The target is chitooligosaccharide deacetylase from Rhodospirillales.

Target sequence: MILLLVSALAAPAAWGQGGTPVLAYHRFDPTTPGPTTITTPVFERQLDWLDAHGIKVVPLQSVVEAVRGGERPTEAVGPAAAITVDDGHVSVYTQLYPVILRRHVPVTLFIYPSAISNAAYALTWEQLAEMVRSGLVDVQSHTYWHPDFRKERARRTPDDYRAFVNSQLVRSKAALERHLGVKVDLLAWPFGVIDADLQSAAEHAGYRAAFAYEGGLAAPGVLPYAIPRIPVSNQARDTAFAALLAQAPEKRDHPR

Starting minibinder, 64 residues: MKIRIKVILTGPSPTETHYIAFRLKEELSAVFPDKSVTVKMSNAGGNPKVAEIEYTITDDKEEE

Folding the sequences together gives this model.
């Protein structure tokens, strides 16, 4: 697998047959890694790796346009990647933000508003507003209070479930737009739970795309409300990072 | 009338804790449909591994 990705990186137009890696992060720390925590030196090493291989980090909206077969021309610059961060942990402001400002890297945050200025681990609305004003940070939805939709579906009638889902999606979009004055039309699914009702609800609530937790490259032909992402860990350096990007071709049928 | 409920959680991740906190807020709102139910989350005793969830239930209807 790693050898195939290295070969694919030899030609920009051939990368992943038009697919784009959407990297998923959660937390940052200057020295101490964890299951969802990357250290800032390793994150910067991953950025250096992208630069060294001619891979441009682009806004997530550009990836969404490509996946949806958008009519806007994209600049033909070569291979691209997008960076996304879930949950709104305060380390986004204290650790990630100084790095992306210095390096001029666009990122998208998937935020559940119920935590903001409320939970001890989470960002404040003032911190989010500052990051939005930088022009580098796009704030998008992670539902209103990050439910486990699998568990909620199991405890509700189908009509109650659909109403609950709609409330989570609509309230999140409204709260983020009200507090920050931004347009919110992208979503990441809590705990990676996706079903047909969720996808239908996202479309009807005014989202134009929604993201899975994993599943490889964001390529044309993927479901627009289940766009794959690539989770990134602190072990993903150099060849291990290259290998993560190589796993993206796995969306095809695999007859065995 | 003012009711305060404190819940201390050890073990769940921050996102699981957040889900539990709001799941319980929904249940409390169903029990007290004419009351304001608010929730705050912090670390018990400053320990980042121990979540403290505090619910306040009042006659006042406050904005969300």

All structures and binding effects described here were computed, not measured.

## Candidate 1: V39G

Relative to the starting design, which served as the baseline, V39G was predicted to bind worse. V39, in the binder's second strand, had only grazed target N118, and glycine made no steady contact. Binder T15 gained hydrogen bonds to target D87 and Y112, but binder H18 lost its bond to target Y121, and binder M41 its backbone bond to target A120. Glycine's flexibility may have loosened the strand.

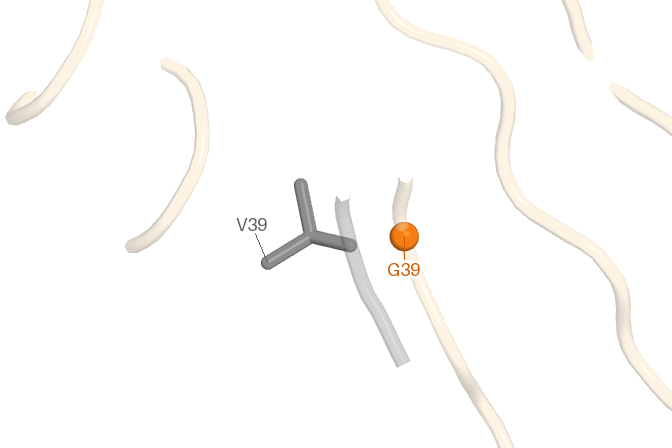
V39G, with the old side chain gray and the new residue orange; target residues, otherwise blue, are too distant to appear. Here and below, any dashes link polar atoms that lie close in one sampled model; some don't hold up in repeat predictions, and the text doesn't count them.

## Candidate 2: M41F

The predicted change in binding for M41F was negligible. In the second strand, methionine had rested against target A119 and shared a backbone hydrogen bond with A120. Phenylalanine covered both N118 and A119 but lacked that bond, so gain and loss may have cancelled.

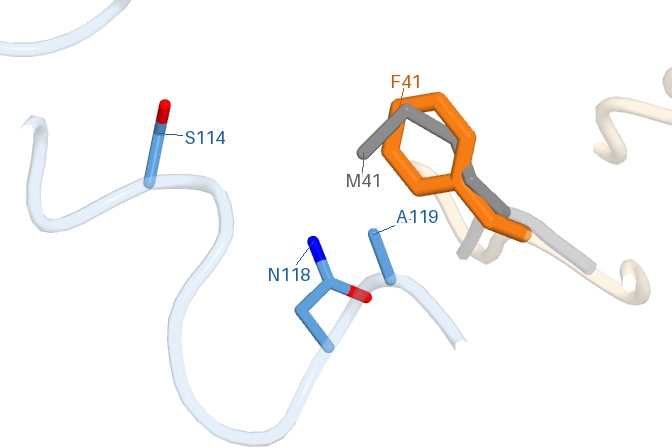
M41F beside target S114, N118 and A119.

## Candidate 3: V39I

V39I in the binder was predicted to leave binding much as it was. Isoleucine, like valine, is β-branched and suits a strand, and despite its extra carbon it still only brushed target N118.

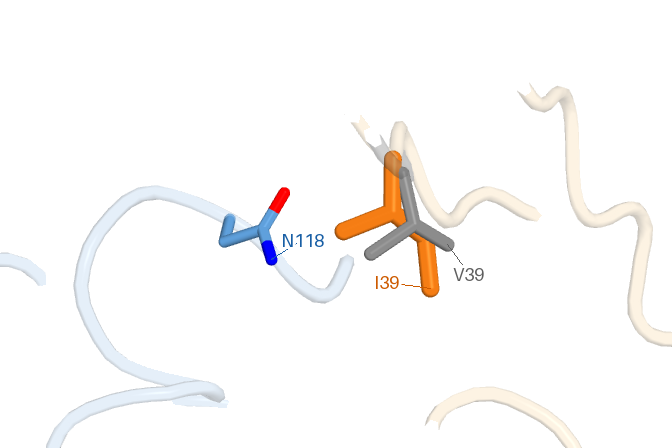
V39I beside target N118.

## Candidate 4: E16K and E27F

Compared with the baseline, E16K with E27F was expected to bind worse. These first-helix glutamates had lightly touched target F191 and R155, respectively, and neither replacement found a steady partner. Binder P14 lost contact with target R27, and binder T15 with target Y112 and H146, while binder K25 came near the like charge of target R171. Despite some new contacts elsewhere, removing two acids may have suited this arginine-bearing surface poorly.

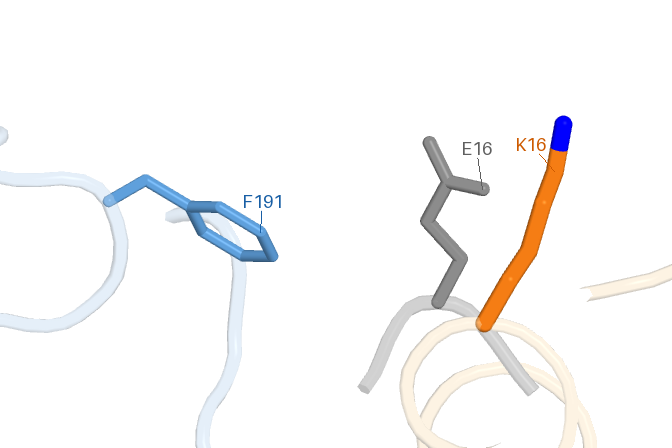
E16K beside target F191.

## Candidate 5: T15P

For T15P, the computed change in binding was an increase, and this candidate became the baseline. Near the start of the first helix, threonine had lain against target Y112, H146 and F191. Proline lay against D87 and H146, and binder Y19 now reached target F191. Proline is often comfortable in a helix's first turn, where its ring may have steadied the backbone against the target.

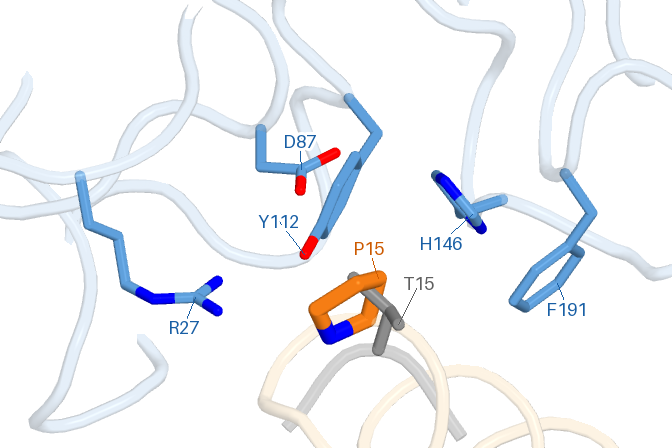
T15P among target R27, D87, Y112, H146 and F191.

## Candidate 6: F22L

F22L, in the binder's first helix, weakened predicted binding. Phenylalanine had spanned target S114 and W145, whereas leucine met only W145. A new salt bridge between binder E26 and target R156 did not compensate. A flat ring probably fitted beside the tryptophan better than a branched aliphatic group did.

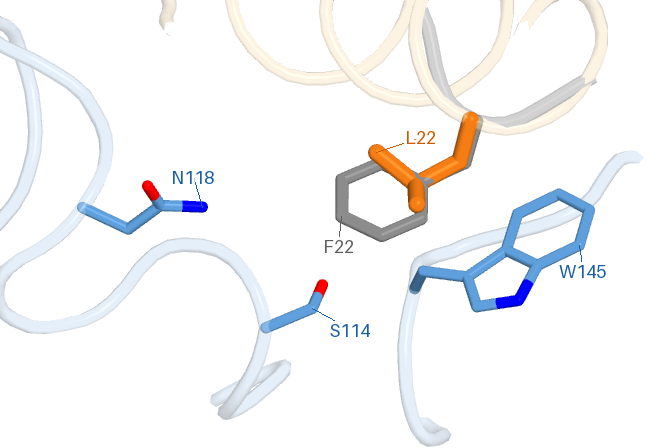
F22L beside target S114, N118 and W145.

## Candidate 7: F22H

Relative to the baseline, F22H was predicted to bind about the same, and phenylalanine stayed. Histidine kept target W145 and gave up S114, just as leucine had. The lost serine contact therefore could not alone explain leucine's result, and an aromatic ring seemed the more important feature.

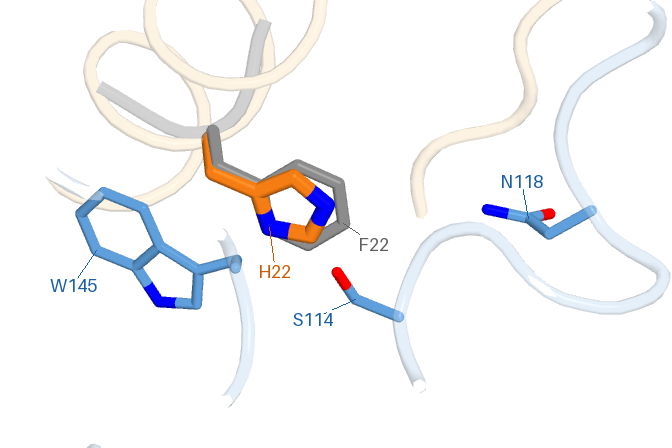
F22H beside target S114, N118 and W145.

## Candidate 8: P14N and F22Q

The modelled effect of P14N with F22Q was a decrease in binding. At the head of the first helix, P14 had sat against target R27 and Y121, which asparagine only skimmed, although binder S13 picked up contact with Y121. Glutamine at position 22 still met target W145 but no longer S114. Losing either the rigid proline or the aromatic ring could have been responsible.

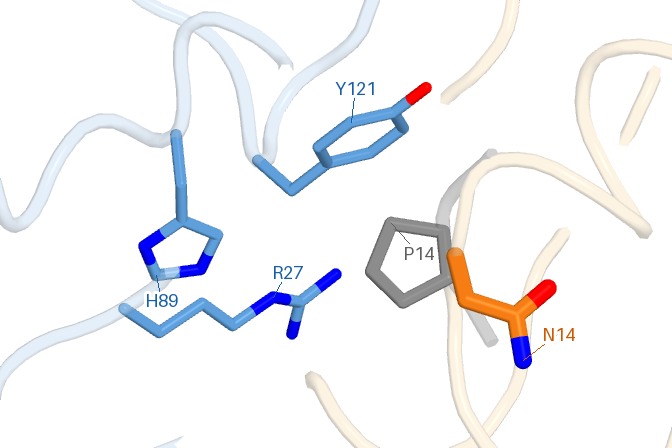
P14N beside target R27, H89 and Y121.

## Candidate 9: E26D and M41K

Together, E26D and M41K in the binder were predicted to weaken binding. Shortening the first-helix glutamate reduced its packing against target W145 to a glancing touch, while lysine preserved methionine's contacts with target A119 and A120. Binder P15 traded target D87 for F191, which binder Y19 released. Either the shorter acid or the new charge on the strand may have been costly.

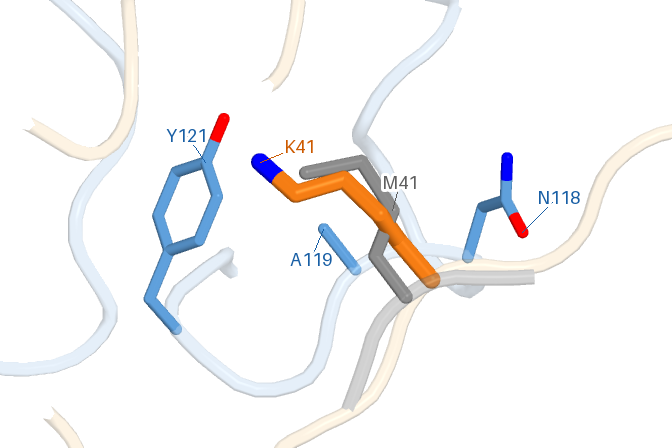
M41K beside target N118, A119 and Y121.

## Candidate 10: E27D

Against the baseline, E27D was expected to bind about equally well, and it was not kept. In the baseline, this first-helix glutamate formed a salt bridge with target R155. Aspartate did the same, suggesting that the pairing tolerated a shorter side chain.

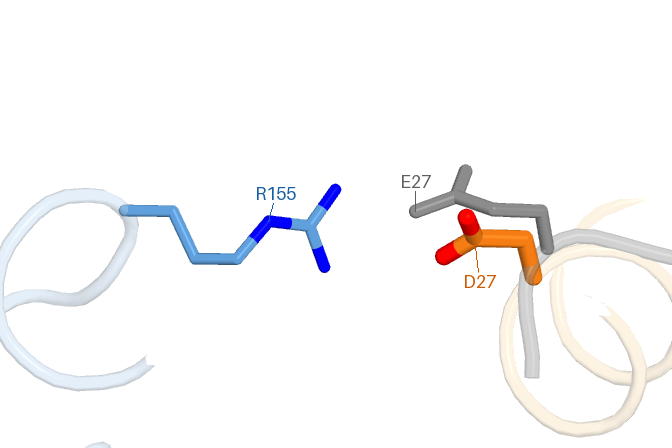
E27D beside target R155.

## Candidate 11: H18N and N43Y

The predicted change for H18N with N43Y was an increase in binding, and both edits joined T15P in the baseline. In the first helix, H18 had nestled among target Y112, S114, A115 and W145, hydrogen-bonding to S114 and Y121. The smaller asparagine kept the Y112 contact and the S114 bond, and added a bond to the backbone of W145.

In the second strand, N43 had scarcely reached target A120, whereas tyrosine lay against both A120 and Y121. The backbone of binder P14 also gained a hydrogen bond to target Y121, and binder E26 a salt bridge to target R156, though binder Y19 lost target F191. A compact amide among polar groups and a broad ring over the target loop were both plausible benefits, but neither edit was tested alone.

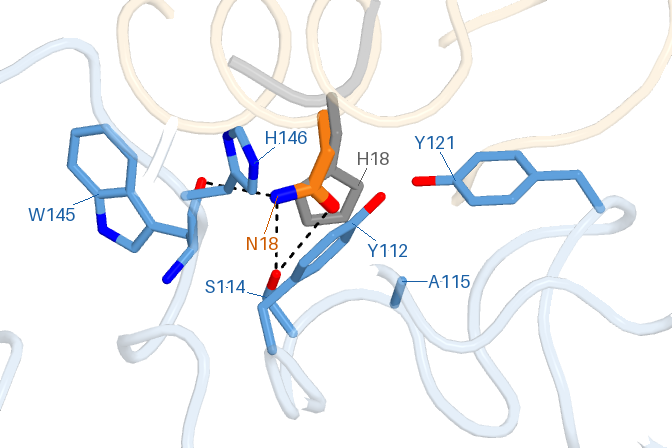
H18N among target Y112, S114, A115, Y121, W145 and H146.

## Candidate 12: P15V and Y43F

P15V and Y43F in the binder greatly weakened predicted binding. In the new baseline, P15 touched target D87, Y112 and H146; valine touched H146 and F191, and binder E16 lost its own contact with target F191. Phenylalanine at position 43 retained tyrosine's packing against target A120 and Y121. The changed contacts pointed toward the start of the helix, but a role for the missing hydroxyl could not be excluded.

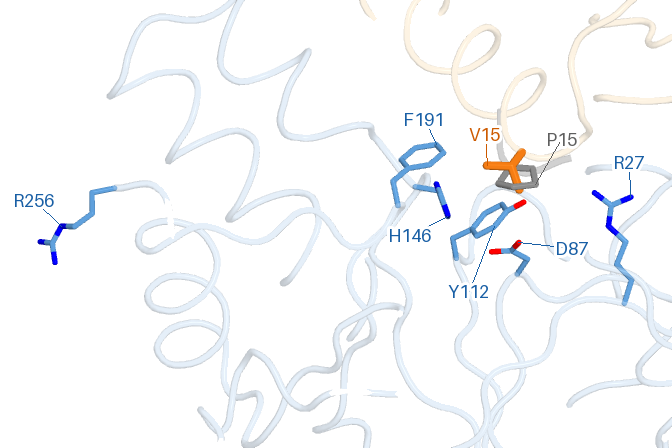
P15V among target R27, D87, Y112, H146, F191 and R256.

## Candidate 13: N18I and S42M

Relative to the baseline, N18I with S42M was predicted to bind worse. Isoleucine fitted against target Y112 and A115 but could not reproduce asparagine's hydrogen bonds to S114 and the W145 backbone. Binder P14 also lost its bond to target Y121. In the second strand, methionine only grazed target A120, as serine had, making the lost polar contacts the likelier cause.

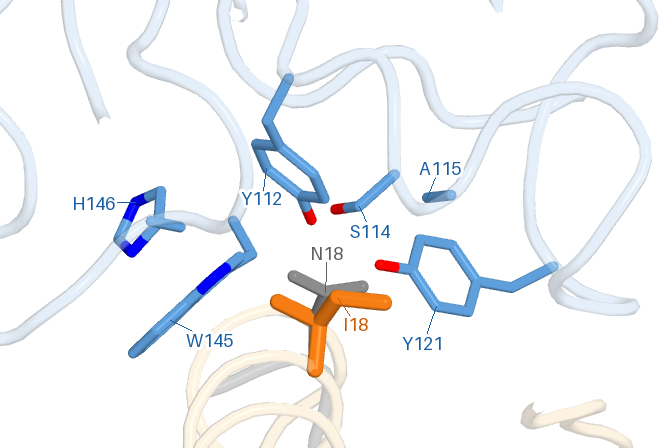
N18I among target Y112, S114, A115, Y121, W145 and H146.

## Candidate 14: F22K and R23K

For F22K with R23K, the computed change in binding was a large decrease. In the baseline's first helix, F22 had rested against target S114 and W145, and R23 against target R155, close to the like charge of R156 as well. The candidate could not be placed reliably on the target, so its contacts offered no explanation. Exchanging an aromatic ring for another positive charge near those arginines may have been unfavorable.

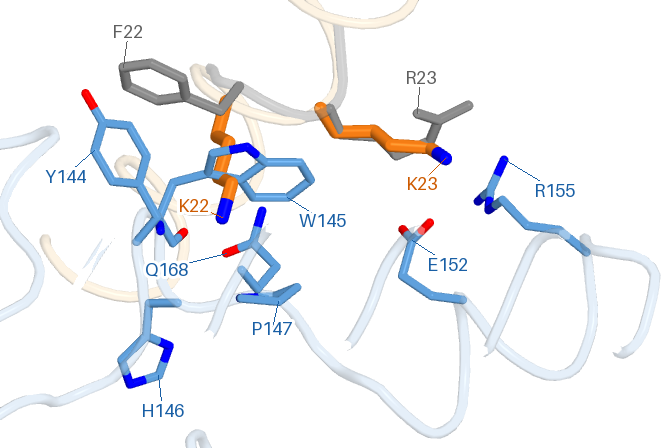
F22K and R23K laid onto the baseline's pose, with target Y144, W145, H146, P147, E152, R155 and Q168.

## Candidate 15: P14M and F22L

P14M and F22L in the binder were predicted to weaken binding sharply. Methionine reached target D87 and H89 as well as Y121, but lacked proline's backbone hydrogen bond to Y121. Leucine this time retained both target S114 and W145, so the contacts hardly explained the size of the drop. F22L alone had been unfavorable in an earlier baseline, and a more flexible helix start may have added to the cost.

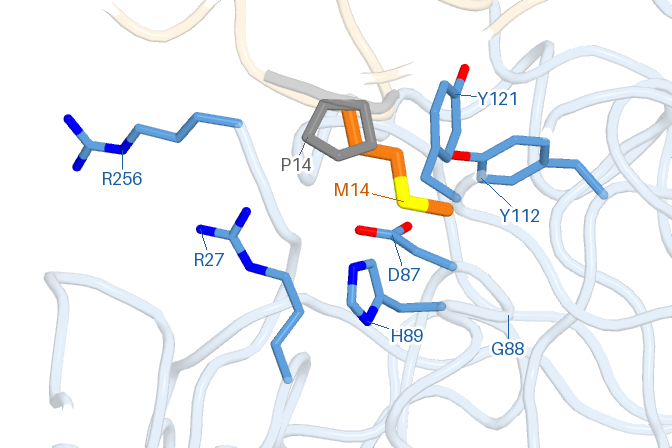
P14M among target R27, D87, G88, H89, Y112, Y121 and R256.

## Candidate 16: M41I

Compared with the baseline, M41I was expected to bind about the same, and methionine stayed. Isoleucine kept the backbone hydrogen bonds to target N118 and A120 and the contact with A119, and touched Y121 without evident benefit. This part of the strand appeared to recognize the target largely through its main chain.

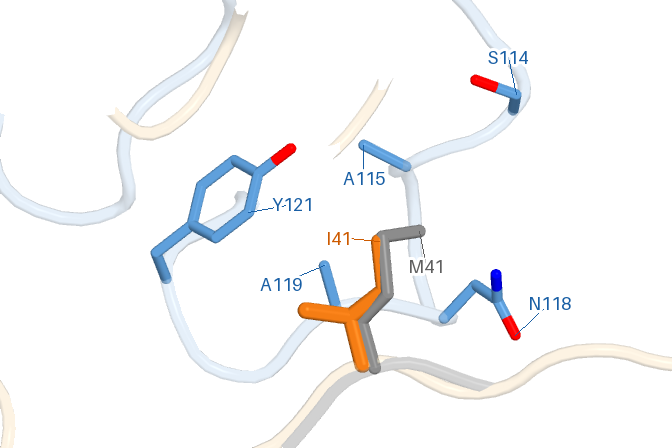
M41I among target S114, A115, N118, A119 and Y121.

## Candidate 17: V39A

The predicted change in binding for V39A was essentially none, and valine stayed. Both residues made a backbone hydrogen bond to target N118. With alanine and isoleucine each tolerated, the earlier glycine penalty more likely reflected flexibility than lost bulk, although the baseline had since changed.

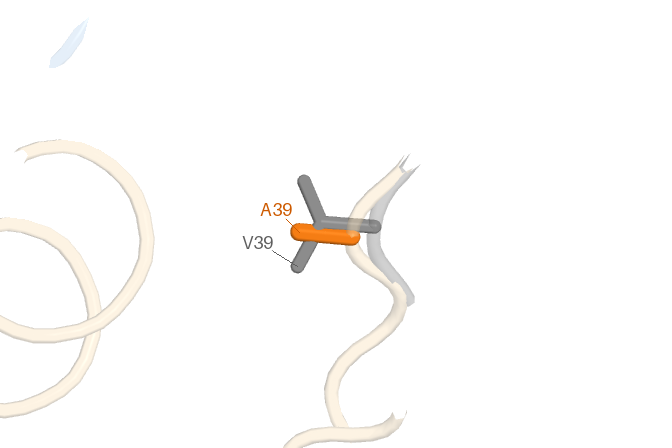
V39A, with no target residue near enough to be drawn.

## The final design

The best design was candidate 11, carrying T15P, H18N and N43Y. It was predicted to bind far better than the starting design, and its interface was modelled with confidence.

Final sequence: MKIRIKVILTGPSPPETNYIAFRLKEELSAVFPDKSVTVKMSYAGGNPKVAEIEYTITDDKEEE

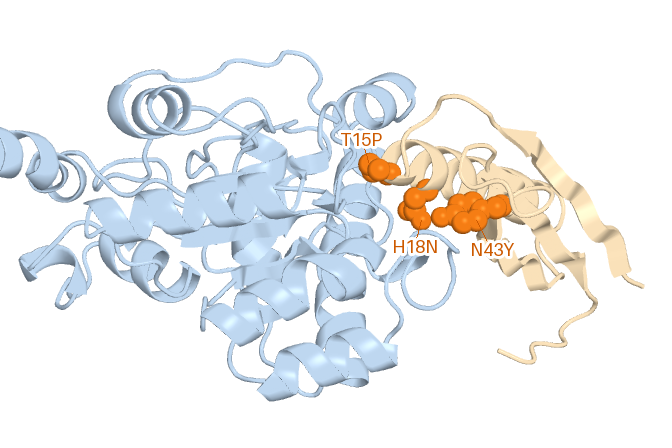
The final complex, with the target pale blue, the binder pale orange and the side chains changed by T15P, H18N and N43Y as orange spheres.

## What the predictions favored

The predictions favored a binder that presented one helix and one strand. The helix began with two prolines, P14 against target Y121 and P15 against target D87, Y112 and H146. Position 18 suited a compact amide able to bond to target S114 and the W145 backbone, although its gain was seen only together with N43Y. Position 22 called for an aromatic ring beside target W145. Binder Y19, never edited, lay against target W145, P147 and D148 and hydrogen-bonded to E152, while binder E26 paired with target R156.

The strand held target N118 and A120 through backbone hydrogen bonds from positions 39 and 41, where several nonpolar side chains served about equally, and set Y43 against target A120 and Y121.

The predictions disfavored glycine at binder position 39 and leucine at 22. On the less direct evidence of paired edits, they also argued against replacing either proline, making position 18 nonpolar, removing the helix's acids, shortening E26, or placing lysine at 22 or 41.